# Two helices against a hemerythrin-like protein

## How the starting design sits

The starting design is a 76-residue minibinder with two helices. It lies against a hemerythrin-like domain-containing protein from Postia placenta.

Target sequence: MLLVRAMASGQLFDVTREVKSDHDNVRDLFARYQSTNDRTMKTAIANTLVREMEIHNDAVDISVYNYYETAGMGDMASQNKAELMKVREYALKAEATPLSEEYDRALEKAFRVFDDHAQDEEQRQHPLLKKKLSAEDNDKIARSFLKARKTVAPRPRPLTPQMTNVAEKAQELRGRAHSEVGEEPTNRMFVDVKHAHPTI

Starting binder: NEEERKELEKKKKIYLKQMDTLGKMIDYYEKKLKKLEAEGKGNEKEIKRVKKILLELRLAYYKVYQPYIEVEFKLQ

In silico complex, binder last:
């Protein structure tokens, strides 16, 4: 117990940094998408961009925004959740569309809603949140967020039959738009993201 | 605690049933869309209508998925 607490205290995470890392990965992916003309690479970047926005949004919703309510930021959490649904709507429109100008427009709209929301978080919400958090509470929320990212992310092997069925269905829904461009949902190509999260 | 866990398991069952129903509706309309697109000409208005229905169903599915995955997260 004492050794475990000492190790945790020696590596305190900051939820606002971990959230910003996701934001910066999404920004980097969108910039790469816009600057790439190779169709195969552009598709891989787009797949990664949608995946990262969806993982981030699902994870922050079930971890960070729940804490907003106990911190007196409940109205802000409600607004954030509404913006996440807008991102989801545009991302689903993109995934339902073959790679085209229509796809590009839907993806750009998804990114713009995501990024406008991300800027408000970084410039206004996170400074307020940090004023309300001790370093220890910040670390606990950051670790909850990182665990949530693992919970919502695609898994190589299912943990439970119920989770397997739902996770597989959600991945099928996310990936079905791309099946009409010759890719299977489970075999889609991806690219690396720029920033990594700490291992917990 | 045991009462909280029981409540979460109860919610999980409800969400799984809702997602199963929505998933089947999505499957139905995806098959319909593929048929309409294969037939091609003259179906543009119906294709647009079915695509709108699918978007709404996929959104509904994710509105259930989010609280479901939160329950799974808490049960871990």
């Amino acid at each position: 117990m004492l050794l475990v607490r000492a190790m945790a205290s020696g590596q305190l995470f900051d939820v606002t940094r971990e959230v910003k890392s996701d934001h910066d990965n999404v920004r980097d992916l969108f910039a790469r998408y816009q600057s790439t003309n190779d169709r195969t690479m552009k598709t891989a970047i787009a797949n990664t961009l949608v995946r990262e926005m969806e993982i981030h949004n699902d994870a922050v919703d079930i971890s960070v925004y729940n804490y907003y309510e106990t911190a007196g930021m409940g109205d802000m959490a409600s607004q954030n959740k509404a913006e996440l649904m807008k991102v989801r709507e545009y991302a689903l429109k993109a995934e339902a569309t073959p790679l085209s100008e229509e796809y590009d427009r839907a993806l750009e709209k998804a990114f713009r809603v995501f990024d406008d929301h991300a800027q408000d978080e970084e410039q206004r919400q996170h400074p307020l949140l940090k004023k309300k958090l001790s370093a220890e509470d910040n670390d606990k929320i950051a670790r909850s967020f990182l665990k949530a990212r693992k919970t919502v992310a695609p898994r190589p092997r299912p943990l439970t039959p119920q989770m397997t069925n739902v996770a597989e269905k959600a991945q099928e829904l996310r990936g079905r738009a791309h099946s009409e461009v010759g890719e299977e949902p489970t075999n889609r190509m991806f690219v690396d993201v720029k920033h990594a999260h700490p291992t917990i | 605690n045991e009462e909280e866990r029981k409540e979460l398991e109860k919610k999980k069952k409800i969400y799984l049933k809702q997602m199963d129903t929505l998933g089947k509706m999505i499957d139905y309309y995806e098959k319909k869309l593929k048929k309409l697109e294969a037939e091609g000409k003259g179906n543009e208005k119906e294709i647009k209508r079915v695509k709108k229905i699918l978007l709404e169903l996929r959104l509904a599915y994710y509105k259930v998925y989010q609280p479901y995955i939160e329950v799974e997260f808490k049960l871990q």

Every structure and binding outcome here comes from a prediction model, and none has been measured.

Helix 2 makes most of the contact. Its L55, R58, L59, Y62 and K63 lie along the target stretch from M85 to K93. Binder Q66 and E70 hydrogen-bond to target D61 and N66, respectively, while binder I69, F73 and the loop residue Q76 cover a patch formed by target I62, K147, A148, T151 and V152. On helix 1, L16 rests against target Q162 and V166, and D27 pairs with target K169.

Each step edits the running best and is compared with it. Edits always name binder residues.

## Helix 1 and the middle of helix 2

What happens with M19->K on helix 1 and Y68->R on helix 2? The variant is inferior by the score. The old side chains only graze target V166 and M163; afterwards the lysine brushes target V181 and the arginine has no stable partner. The binder shifts, gaining contacts with target R157 and L159 while its L55 leaves target K93. Neither new charge finds a salt bridge, though the contacts do not clearly explain the decline.

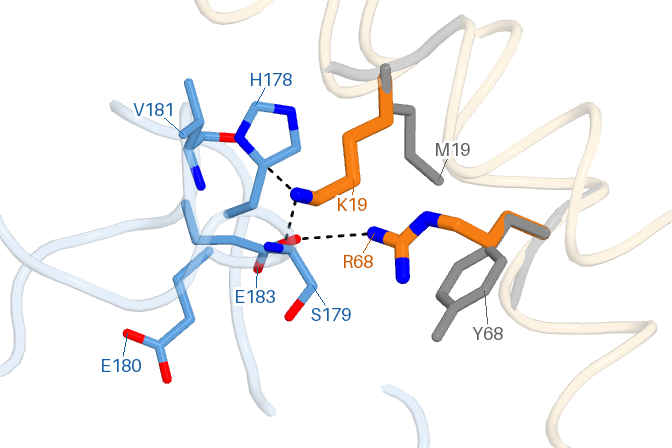
M19->K and Y68->R near target E180, V181 and E183, with the old binder laid onto the new pose, old side chains in gray, new ones in orange and target residues in blue. These views use one predicted model apiece and draw its polar contacts as dashes; only those that persist from model to model count as bonds in the text.

How do Y62->L and Q66->W, a turn apart on helix 2, fare? They are predicted to be harmful. Position 62 moves from target R88 to L92. The tryptophan covers target M85 and R88 and hydrogen-bonds to target D58, replacing the glutamine's bond to target D61. Added contact is no guarantee of improvement when the binder must settle differently to make it.

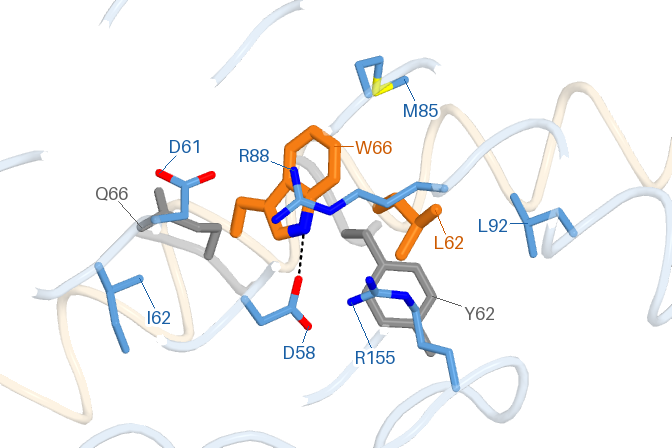
Q66->W and Y62->L among target D58, D61, M85, R88 and L92.

What about G23->D on helix 1 with E70->Q on helix 2? This pair is predicted to be advantageous, and it becomes the running best. The glycine hardly reaches target K169, whereas the aspartate forms a salt bridge with target R157. Binder Q70 keeps the contacts with target I62 and N66 and adds a hydrogen bond to the backbone of target D61, although binder Q66 loses its bond to that residue as the binder moves. An amide can donate a hydrogen bond where a carboxylate cannot, and it brings no negative charge near the target's aspartate. Either edit could account for the gain.

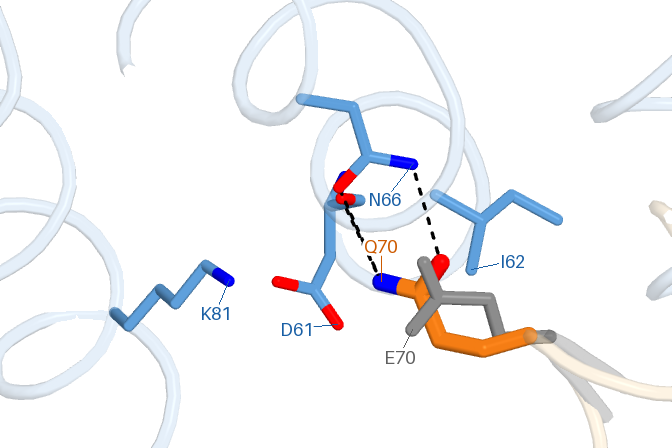
E70->Q beside target D61, I62, N66 and K81.

## The aromatic residues of helix 2 and their neighbors

Suppose helix 2 loses one hydroxyl and gains another, through Y61->F and F73->Y? The result is far inferior by the score. Binder Y61 rests against target R157, but the phenylalanine holds no lasting contact. Binder Y73 stays on target I62, K147, A148 and T151 and adds hydrogen bonding to target S144. Burying a hydroxyl costs it its bonds to water, which may matter here, but this step cannot separate the edits.

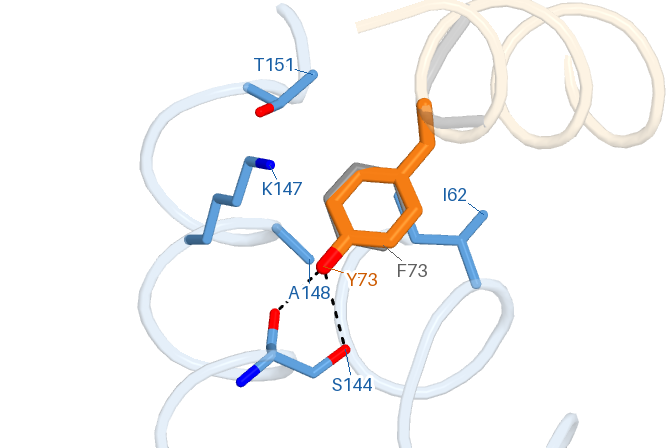
F73->Y among target I62, S144, K147, A148 and T151.

What follows from Y65->E and Q70->L, both on helix 2? They are expected to hurt badly, and the model cannot place the binder with confidence. In the running best, Y65 lies against target R155 and hydrogen-bonds to it, while Q70 bonds to target D61 and N66. Glutamate lacks the ring and leucine lacks the amide, but without a reliable structure the new contacts are unknown.

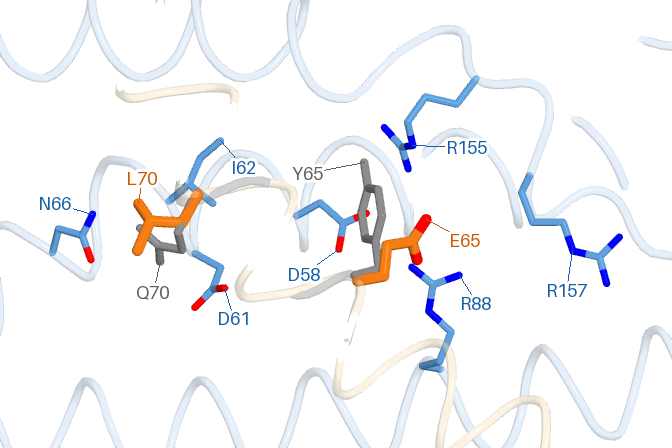
Q70->L and Y65->E, with the variant laid onto the earlier pose, near target D61, I62, N66 and R155.

How does histidine do on helix 2 and in the end loop, as Y65->H and Q76->H? The pair is predicted to be very damaging. The smaller ring at 65 leaves target R155 and only skims target D58. Position 76 trades its hold on target T151 for a backbone hydrogen bond with target K147. In the altered pose, the unedited binder Q70 also loses its bond to the backbone of target D61, so the effects reach beyond the edited sites.

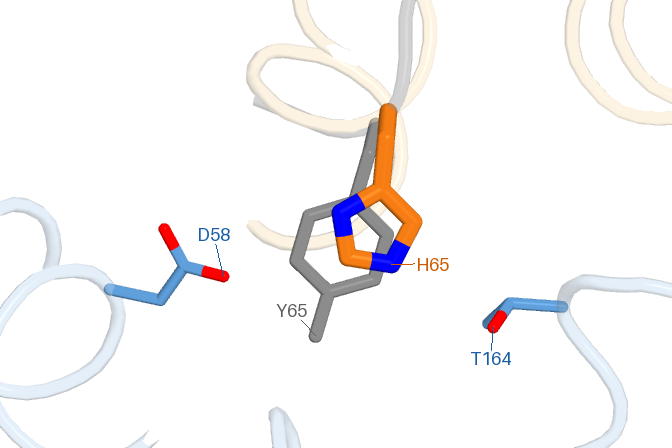
Y65->H near target D58 and T164, with the old binder laid onto the new pose.

What do Y62->P and E72->D do to helix 2? They are predicted to be severely harmful. In the running best, Y62 hydrogen-bonds to target D58 and lies across target M85 and R88; proline touches target R88 and L92 instead. Either acid at 72 merely grazes target T151. Binder L55, R58 and Q76 also lose packing. Proline is the likelier cause, since it has no backbone NH and tends to bend a helix.

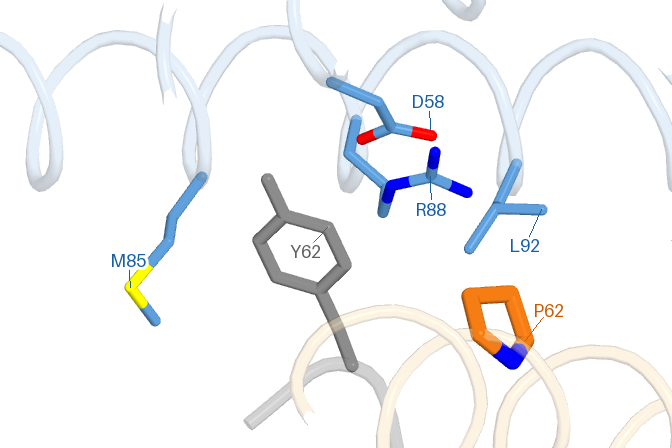
Y62->P beside target D58, M85, R88 and L92.

And E30->H on helix 1, together with Q70->I on helix 2? By the score, this variant is greatly inferior. Position 30 goes from a glancing touch on target P161 to packing against target L159. Isoleucine at 70, however, cannot keep the hydrogen bonds to target D61 and N66, and it scarcely meets target I62. As with leucine earlier, the result suggests that this site needs a polar tip.

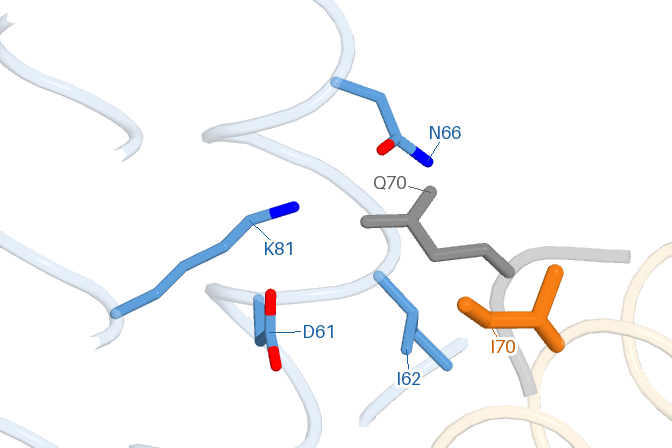
Q70->I near target D61, I62, N66 and K81.

## Around target D58, D61 and I62

What comes of Q66->R and I69->L on helix 2? These edits are expected to help, and both are carried into the running best. Binder Q66 has only marginal contact with target D61 and M85. The longer, positive arginine makes a salt bridge with target D61 and a hydrogen bond to the backbone of target K81. Leucine at 69 keeps target V152 and exchanges target I62 and T151 for D58. The charge pair is a plausible source of the gain, though the leucine may contribute.

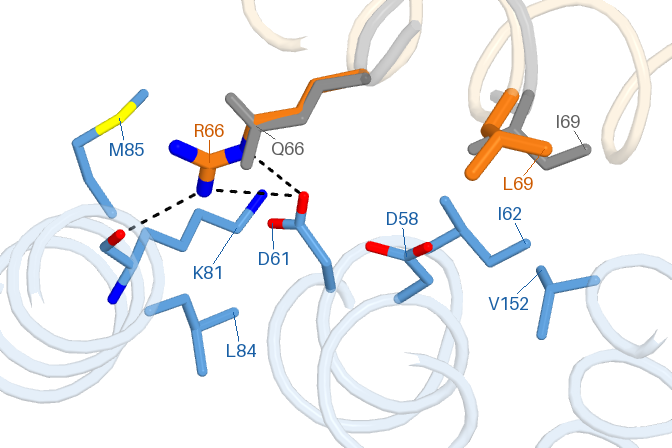
I69->L and Q66->R among target D58, D61, I62, K81 and V152.

How does helix 2 take Y62->F with F73->N? The combination is predicted to be highly damaging. Binder F62 still covers target M85 and R88 but has no hydroxyl for target D58. Binder N73 touches target I62 and bonds to its backbone, yet gives up target K147, A148 and T151, and binder Q76 loses its bond to target T151. A small amide probably cannot fill the space of a ring.

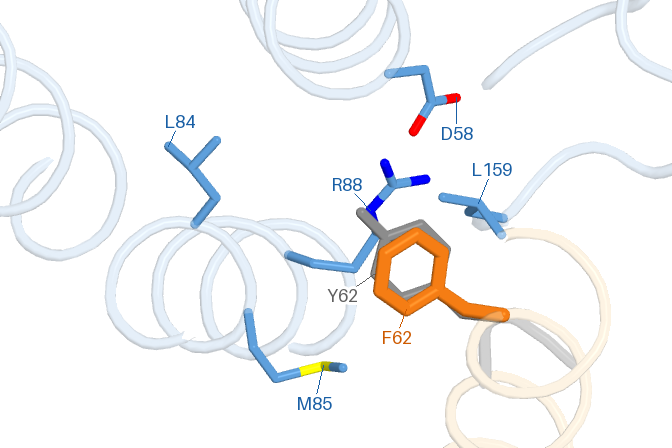
Y62->F beside target D58, M85 and R88.

What if flexible chains stand in for rings on helix 2, with Y61->M and F73->Q? The variant comes out far inferior by the score. Methionine does not hold target R157 as the tyrosine does. Glutamine keeps only target I62 from the phenylalanine's patch, and binder Q76 again lets go of target T151. The similar losses with asparagine and glutamine suggest that this patch favors a broad nonpolar surface.

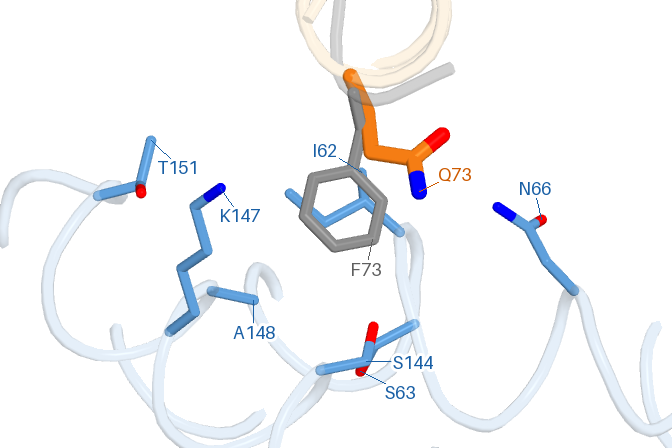
F73->Q among target I62, K147, A148 and T151.

Where do D23->A on helix 1 and R66->Q on helix 2 lead? They are expected to hurt. Alanine rests against target K169 in place of the salt bridge to target R157. Glutamine only brushes target D58 and D61, losing the salt bridge and the bond to the backbone of target K81. This supports a role for the charge pairs without showing which matters more.

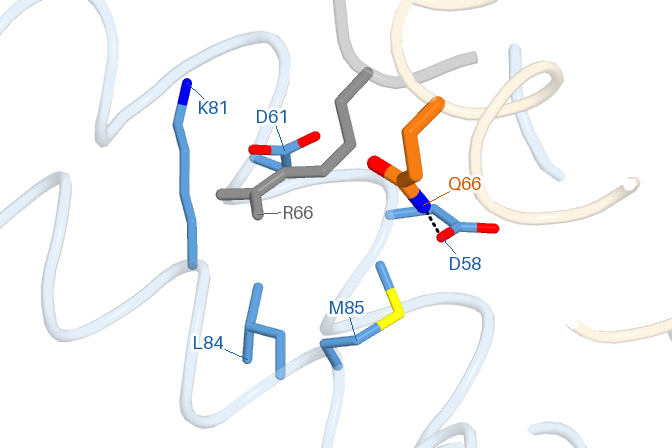
R66->Q near target D58, D61 and K81.

What is the effect of Y62->L and Q70->E on helix 2? It is predicted to be strongly harmful. Leucine keeps the packing with target M85 and R88 but cannot bond to target D58. Glutamate retains target N66 while losing target I62 and the backbone of target D61. Binder R66 also loses its bond to target K81 and sits close to that residue's like charge. Each edit removes a hydrogen-bond donor from an acidic part of the target, which may be costly.

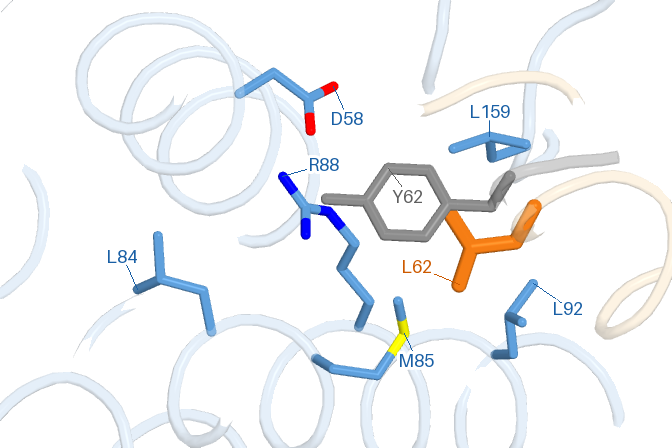
Y62->L beside target D58, M85, R88 and L92.

## The R157 loop and the T151 patch of the target

How about D27->W on helix 1 with Y61->F on helix 2? The pair is predicted to be tolerated, scoring about the same, and the running best stays as it is. Both positions leave target R157: the tryptophan loses the salt bridge and grazes target R176, while the phenylalanine settles against target L173. New packing by binder R66 and Q76 may compensate. Since Y61->F is tolerated here, F73->Y becomes the likelier cause of the earlier drop, although the surrounding sequence differs.

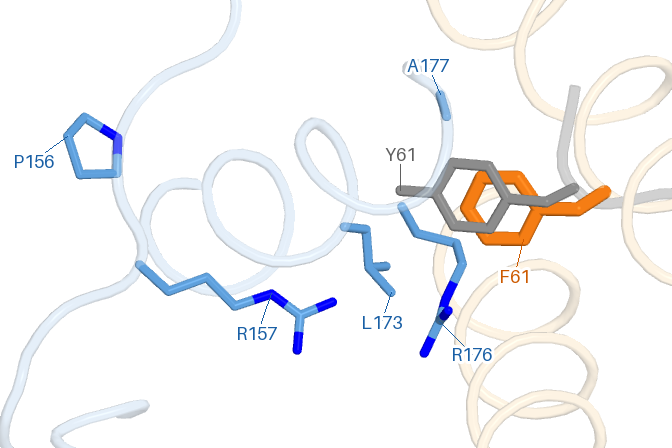
Y61->F among target P156, R157, L173 and R176.

What do the helix 2 neighbors L69->V and Q70->E bring? They are expected to hurt a great deal. The shorter valine leaves target D58 and touches target T151 and V152. Glutamate keeps target I62 and N66 but again lacks the bond to the backbone of target D61, and binder R66 loses its bond to target K81. Both variants that restore E70 fare poorly, which points toward the amide, though neither isolates it.

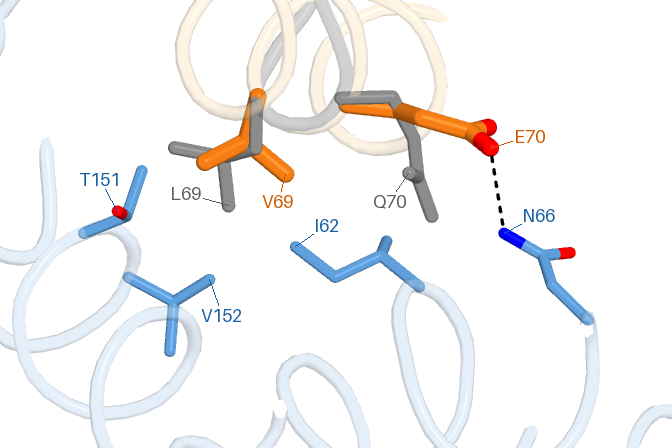
L69->V and Q70->E near target I62, N66, T151 and V152, with the old binder laid onto the new pose.

What happens with larger rings, I26->Y on helix 1 and Q76->W in the end loop? They are predicted to be very harmful. Binder I26 nestles against target R157, whereas the tyrosine finds no consistent partner. Tryptophan lies against target K147 and T151 but forfeits the hydrogen bond to T151. The binder shifts, perhaps to accommodate the bulk, and these contacts only partly explain so large a decline.

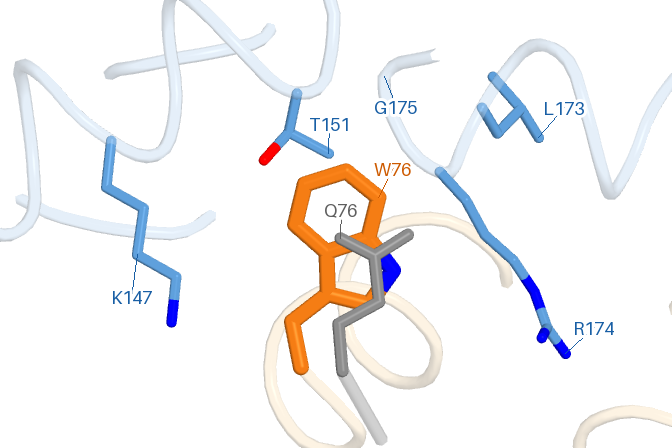
Q76->W near target K147, T151 and L173, with the old binder laid onto the new pose.

## The whole interface

The best design overall carries G23->D, Q66->R, I69->L and E70->Q. It is far superior to the start by the score, and its interface is predicted with confidence.

Final binder: NEEERKELEKKKKIYLKQMDTLDKMIDYYEKKLKKLEAEGKGNEKEIKRVKKILLELRLAYYKVYRPYLQVEFKLQ

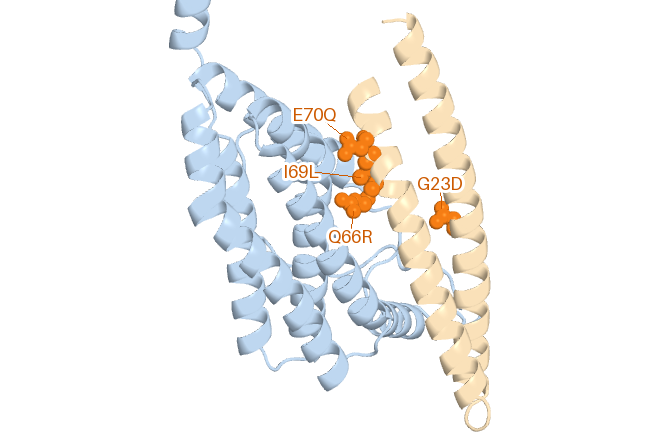
The final complex, with the target in pale blue, the binder in pale orange and the side chains that differ from the start as orange spheres.

What does this target want from a binder? Because the edits come in pairs, preferences at single positions are inferences. Along helix 2, the predictions favor tyrosine at 62, bonding to target D58 while covering M85 and R88; arginine at 66, paired with target D61; and glutamine at 70, linking the backbone of target D61 with N66. They favor phenylalanine at 73 against target I62, K147, A148 and T151, supported by leucine at 69 on target V152 and glutamine at 76 on target T151. Tyrosine at 65, which ends up against target P156, also appears worth keeping. Binder L55 and L59 provide nonpolar contact with target L92, but are never varied.

On helix 1, the predictions favor acid near target R157, which binder D23, D27 and E30 surround alongside I26, though D27 and nearby Y61 of helix 2 can be replaced together. They disfavor proline within helix 2, a nonpolar or acidic residue at 70, a polar group at 73, and replacing the hydrogen-bonding side chains at 62 and 76.